Side-chain swaps in a minibinder against a histidine phosphatase family protein

The target was a histidine phosphatase family protein from Erysipelotrichaceae.

Target sequence: MRKKLFLVRHGQTLFNQKHKIQGWCDSPLTPKGVAESKAVGQYFRNRQITFDKACCSTLLRTEETLKHISDLPYTRYEGLKEFGFGRLEGASTDLILSFGHDLLNTSYTQFGGEDPQKVQDRMEKTLNDIVHEDDAKTILIVAHGANLMNLLERIDPDHAKDAIRFINCVIYEVDYDGKNFTIVDSIVSHLAQIKE

Starting binder: MEKEIIIKLDVSALLKEKPGSSSIEGEIYEDDDNQLIVMAKRLEDGSFKVVAFLNGEKIEEKILEAKDGSVTLTVKLPIDVNLKKVE

In silico complex, binder last:
Amino acid sequence: MRKKLFLVRHGQTLFNQKHKIQGWCDSPLTPKGVAESKAVGQYFRNRQITFDKACCSTLLRTEETLKHISDLPYTRYEGLKEFGFGRLEGASTDLILSFGHDLLNTSYTQFGGEDPQKVQDRMEKTLNDIVHEDDAKTILIVAHGANLMNLLERIDPDHAKDAIRFINCVIYEVDYDGKNFTIVDSIVSHLAQIKE
Amino acid sequence: MEKEIIIKLDVSALLKEKPGSSSIEGEIYEDDDNQLIVMAKRLEDGSFKVVAFLNGEKIEEKILEAKDGSVTLTVKLPIDVNLKKVE
Repeated sequence: MRKKLFLVRHGQTLFNQKHKIQGWCDSPLTPKGVAESKAVGQYFRNRQITFDKACCSTLLRTEETLKHISDLPYTRYEGLKEFGFGRLEGASTDLILSFGHDLLNTSYTQFGGEDPQKVQDRMEKTLNDIVHEDDAKTILIVAHGANLMNLLERIDPDHAKDAIRFINCVIYEVDYDGKNFTIVDSIVSHLAQIKE
Repeated sequence: MEKEIIIKLDVSALLKEKPGSSSIEGEIYEDDDNQLIVMAKRLEDGSFKVVAFLNGEKIEEKILEAKDGSVTLTVKLPIDVNLKKVE
């Protein structure tokens, strides 16, 4: 039961551009975000990569990104939602950056958000559900920045250290051998032609 | 027109942590139309960085020492903002 997964962070949104905390709240893709999403689709076409299944989170920005990548029917998964920041949603990212620390390493439960272990648990469970629920062999998954990094650190911590972070529409190539997930590559070459 | 208010943030849980840890403490104050978020982190030198955000925008940032398990921050608010602490 070998499978290949391509995990993609959604394209740039208005809140990314405006430096607003965006977990469970949502904002539209920017024109740059649309271009990034189309570049992901072109990357797959240039490599003759086709998908048996397409997945996204229940947040609109991942669904919008996916629609620019593929025409496949797709399934939305609640468990693929971004890290929840609770009452901090919509505040400036300077609120977090003022402390000079990685957004992935702290709990937001005191604000009605999530803790990192809960995010890792639900992402890993959902990933396992996706690979076991059918016979699809090549799978597209569009999700988010913090939740994908939490997932990668859980499933393959050694290779997660080298994964490219904080890039909209980064592609993570992941192999599944029937038991373990292995991060094969972080891909951003498709984004080089997207300039201002 | 503005007014000043005093926020006393309990940081006793952070004092039990190693200085420079990733832990934060925060309190949220709201009325019908406004939200104030006050957050603190203990720095490597044992002092606290404290920030205040009104309606998503930073209005204050200070480096403070704890006194009796708390840090105290003065913030300026529009006169018609009447906040209550959110539990």

All structures and binding effects here were computed, and none was measured.

The M39L mutant was predicted to be about as able to bind the target as the starting design, which remained the parent sequence. On the binder's third strand, methionine had rested against target residues L88, L95, F99 and F111. Leucine kept all but L88, apparently covering enough of this hydrophobic patch. Elsewhere, binder Q35 and V86 lost their contacts with target R87.

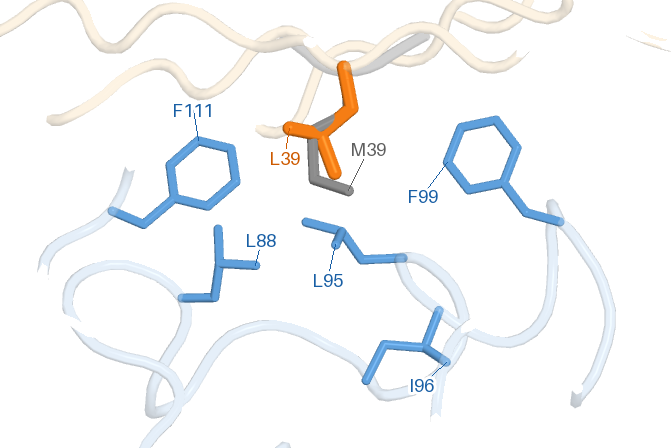
M39L, with the old side chain in gray, the new one in orange, and target L88, L95, F99 and F111 in blue. The close-ups each come from a single predicted structure, whose polar contacts are dashed; the description keeps to bonds found in a majority of the models.

S12A/S23N/V75A improved predicted affinity and became the parent sequence. Binder positions 12, in the first helix, and 75, on the sixth strand, had no lasting target contact before or after. The new loop asparagine only grazed target T106, and binder E57 lost its salt bridge to target K20. These contacts did not explain the gain.

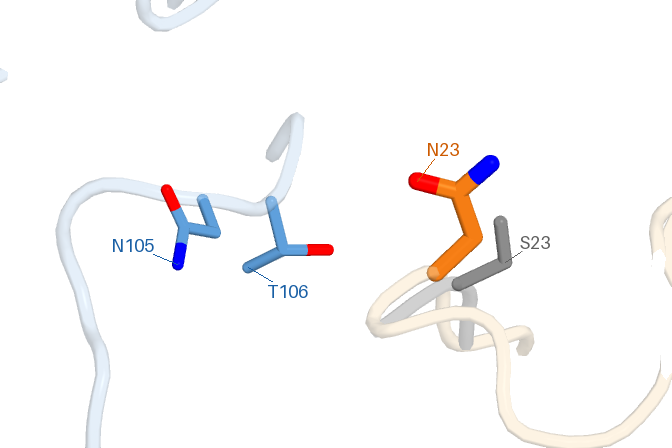
S23N beside target N105 and T106.

Carrying E25H/G26L, the binder formed a far weaker modelled interaction than the parent sequence did. On its second strand, E25 had brushed target Q110, while the G26 backbone hydrogen-bonded to that residue. The mutant could not be placed reliably on the target. A side chain at 26 may have blocked the close backbone approach, though neither swap was tested alone.

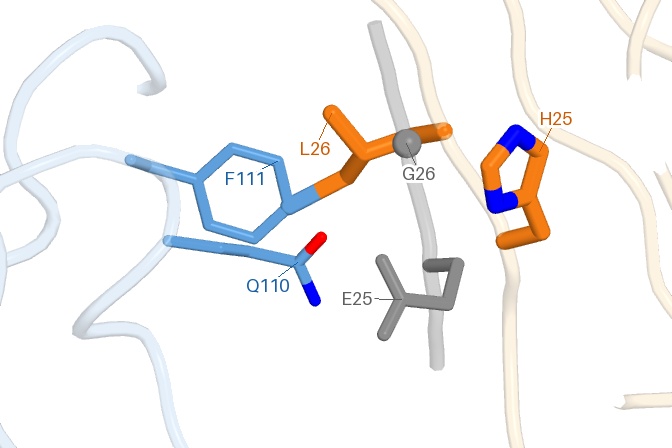
E25H and G26L near target Q110 and F111.

Engineered into the parent sequence, N23H/A40P greatly loosened predicted binding. Loop residue 23 lost its light touch on target T106, while position 40, on the third strand, still skimmed target F99. Binder K49 came away from F99 and binder K58 lost its hydrogen bond to target S98, although the binder's I24 and K41 gained contacts. Proline lacks the backbone NH used in strand pairing, so it may have distorted the sheet.

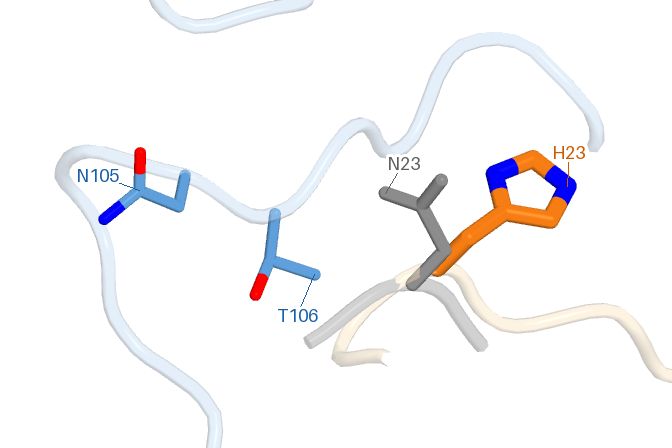
N23H alongside target N105 and T106.

Following E25A/E27D, the complex was computed to be about equally stable, and the parent sequence stayed. These second-strand positions made only glancing contact with target Q110 and F111, respectively, before and after. Their side chains probably contributed little.

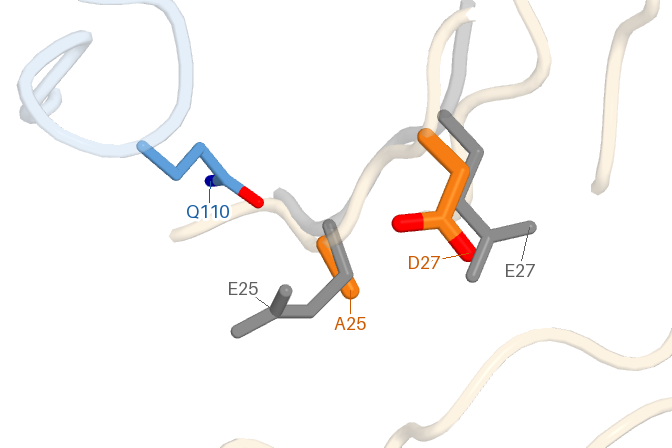
E25A and E27D with target Q110.

The G26H/F53L mutant was predicted to be far less able to bind, and no dependable arrangement of the complex emerged. Binder F53, on the fourth strand, had lain against D94 and L95 in a target helix, and leucine offered less surface to cover them. Histidine at 26 could also have crowded the backbone bond to target Q110. Either swap might have been responsible.

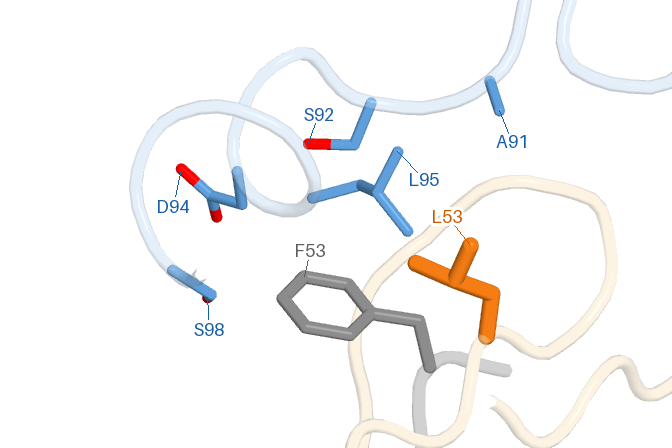
F53L near target S92, D94 and L95.

I37M/M39K sharply weakened predicted affinity and left the binder's placement uncertain. In the parent sequence, these third-strand residues had together covered target L88, L95, F99 and F111. Burying a charged lysine there would likely be costly, which fitted the earlier tolerance of leucine at 39, but I37M could have contributed too.

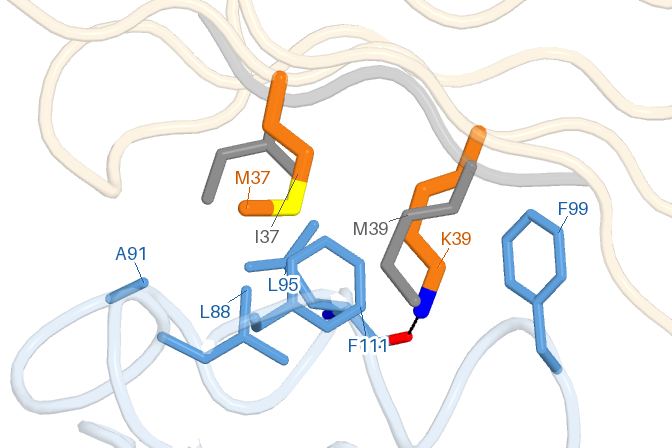
I37M and M39K with target L88, L95, F99 and F111.

With M39Q/F53Y/V86Y, the modelled interaction was far weaker than that of the parent sequence, and there was no trustworthy structure to inspect. Binder M39 had contacted target L95, F99 and F111, binder F53 had met target D94 and L95, and the binder's loop residue V86 had leaned on target R87. Each swap put a polar group at a packing site, and the tyrosines added bulk, so several causes were plausible.

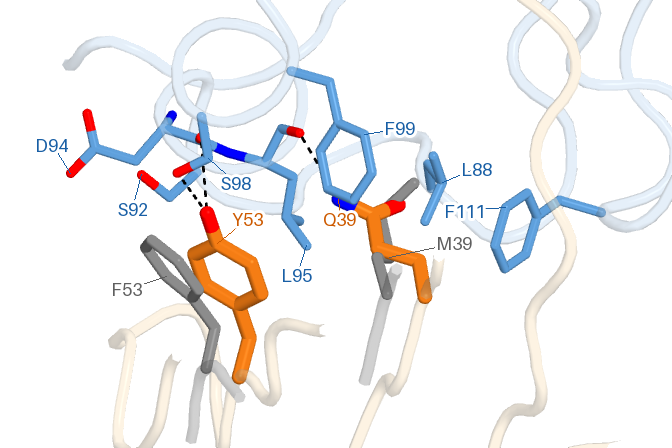
M39Q and F53Y among target D94, L95, F99 and F111.

Introducing G56D tightened predicted binding, and this mutant became the parent sequence. The binder's loop glycine had only brushed target S92, whereas aspartate formed a salt bridge with target K20. As a lone swap, it accounted for the gain, most likely by pairing with the lysine that binder E57 had engaged in the starting design.

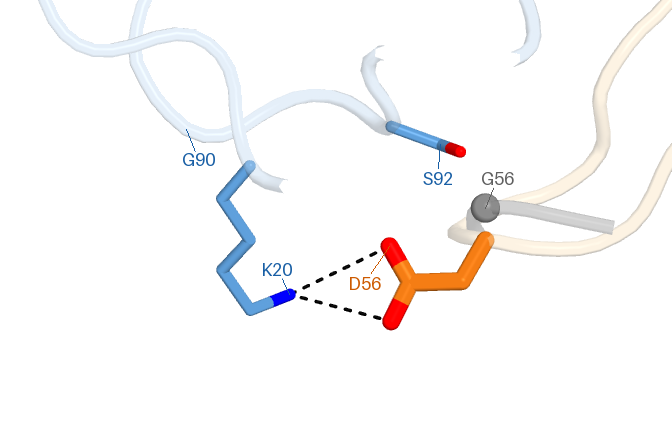
G56D with target K20, G90 and S92.

After I6T/S22N, the complex was predicted to be more stable, and both swaps were carried forward. Position 6, on the binder's first strand, made no persistent target contact either way. Loop residue 22 kept its backbone hydrogen bond to target T106, and as asparagine it also nestled against target D102 and hydrogen-bonded to the target backbone at D102 and N105. The longer reach of the amide was the likelier source of the gain, though S22N was not isolated.

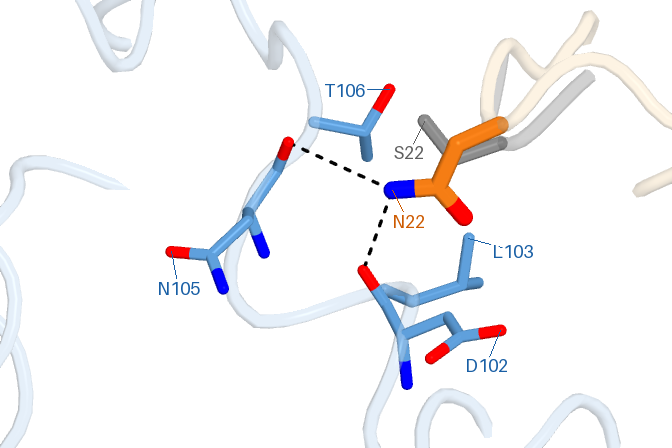
S22N beside target D102, N105 and T106.

The Q35R mutant was expected to bind about as well as the parent sequence and was not kept. On the third strand, glutamine had scarcely reached target R87, while arginine hydrogen-bonded to its backbone. Bringing positive charges together may have offset that bond.

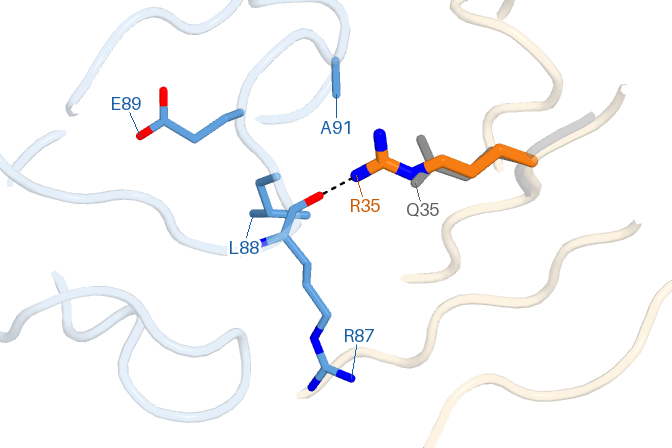
Q35R near target R87, L88 and E89.

N22F/E25H weakened computed affinity. Phenylalanine still sat against target D102 and kept the backbone bond to target T106, but its ring could not replace asparagine's hydrogen bonds to the target backbone at D102 and N105. Binder position 25 remained in marginal contact with target Q110, so the lost bonds seemed the better explanation.

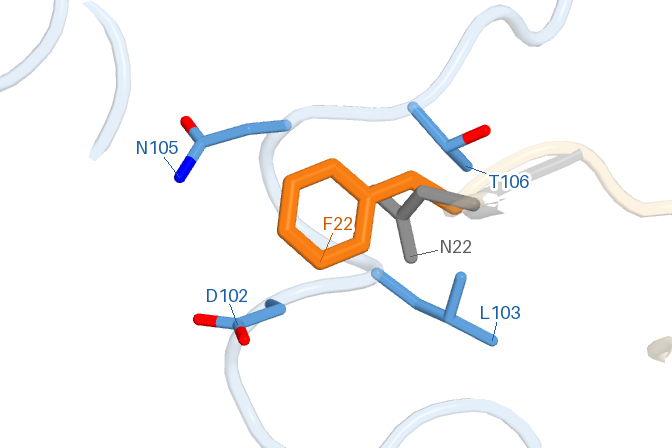
N22F beside target D102, N105 and T106.

Carrying A40L/K41L/D56N, the binder made a weaker predicted interaction than the parent sequence. On the third strand, position 40 still only skimmed target F99, while position 41 kept F99 but lost target L103. Neutral N56 traded the salt bridge with target K20 for hydrogen bonds to the target backbone at G90 and S92 and packing against its A91 and S92. Contacts also shifted at binder N22, I24 and M39. Losing the charge pair may have mattered, but the swaps could not be separated.

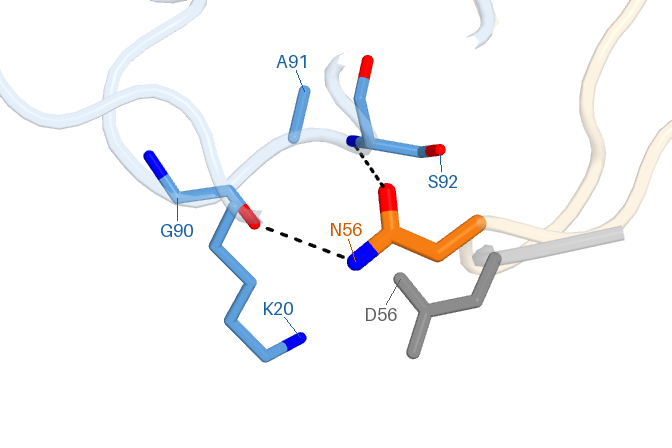
D56N with target K20, G90, A91 and S92.

Placed in the parent sequence, E25Q roughly preserved predicted binding and was not adopted. Glutamine turned a faint contact with target Q110 into a hydrogen bond. Such a bond may gain little when water can satisfy the same groups.

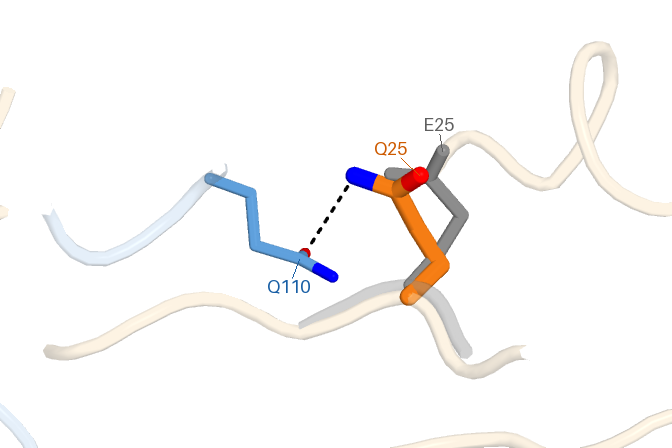
E25Q next to target Q110.

Following I24L, the modelled complex was less stable. This binder loop residue kept its backbone bond to target Q110, but its side chain moved from target L103 and Y108 to target F99 and T106. Nearby, binder N22 lost its hydrogen bonds to target D102 and N105, and new packing by binder N22 and M39 did not compensate. Moving the side chain's branch point apparently reseated the loop.

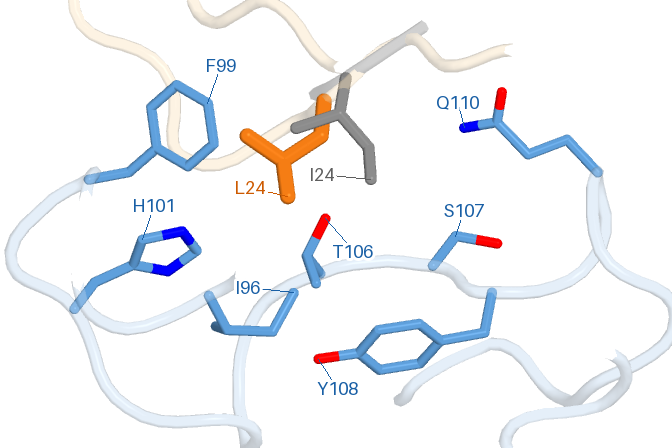
I24L among target F99, T106, Y108 and Q110.

The D10N/Q35R mutant was predicted to be about as able to bind as the parent sequence, which stayed in place. Binder position 10, on the first strand, had no regular target contact in either form. R35 again hydrogen-bonded to the backbone of target R87, with the like charges close together, consistent with repulsion cancelling the benefit.

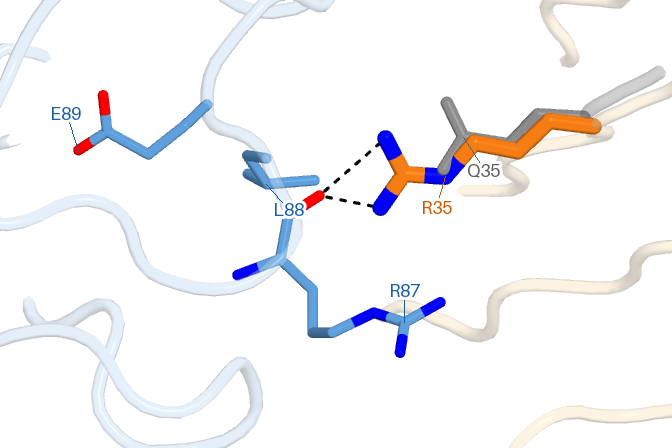
Q35R with target R87, L88 and E89.

The best design carried I6T/S12A/S22N/S23N/G56D/V75A. It was predicted to bind far better than the starting design, and its interface was modelled with confidence.

Final binder: MEKEITIKLDVAALLKEKPGSNNIEGEIYEDDDNQLIVMAKRLEDGSFKVVAFLNDEKIEEKILEAKDGSVTLTAKLPIDVNLKKVE

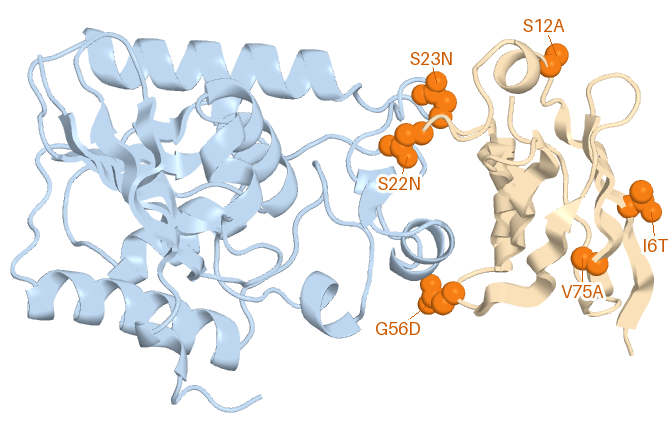
The final complex, with the target in pale blue, the binder in pale orange, and side chains that differ from the start as orange spheres.

Overall, the predictions favored a hydrophobic sheet face, with binder I28, I37, M39, V51 and F53 covering target L88, L95, F99 and F111. Methionine or leucine served at 39. Around that face, they favored aspartate at binder position 56 to pair with target K20, asparagine at 22 to bond to the target backbone at D102 and N105, isoleucine at 24 to fit against target L103 and Y108, and glycine at 26 beside target Q110. Binder lysines 41, 49 and 58 added contacts around target S98 and F99.

The clearest single swap to avoid was I24L. Judging only from combined swaps, the predictions also argued against bulky residues at 26, polar or charged ones at 39, proline at 40, and replacing N22, F53 or D56. Extra hydrogen bonds from binder positions 25 and 35 brought no predicted benefit.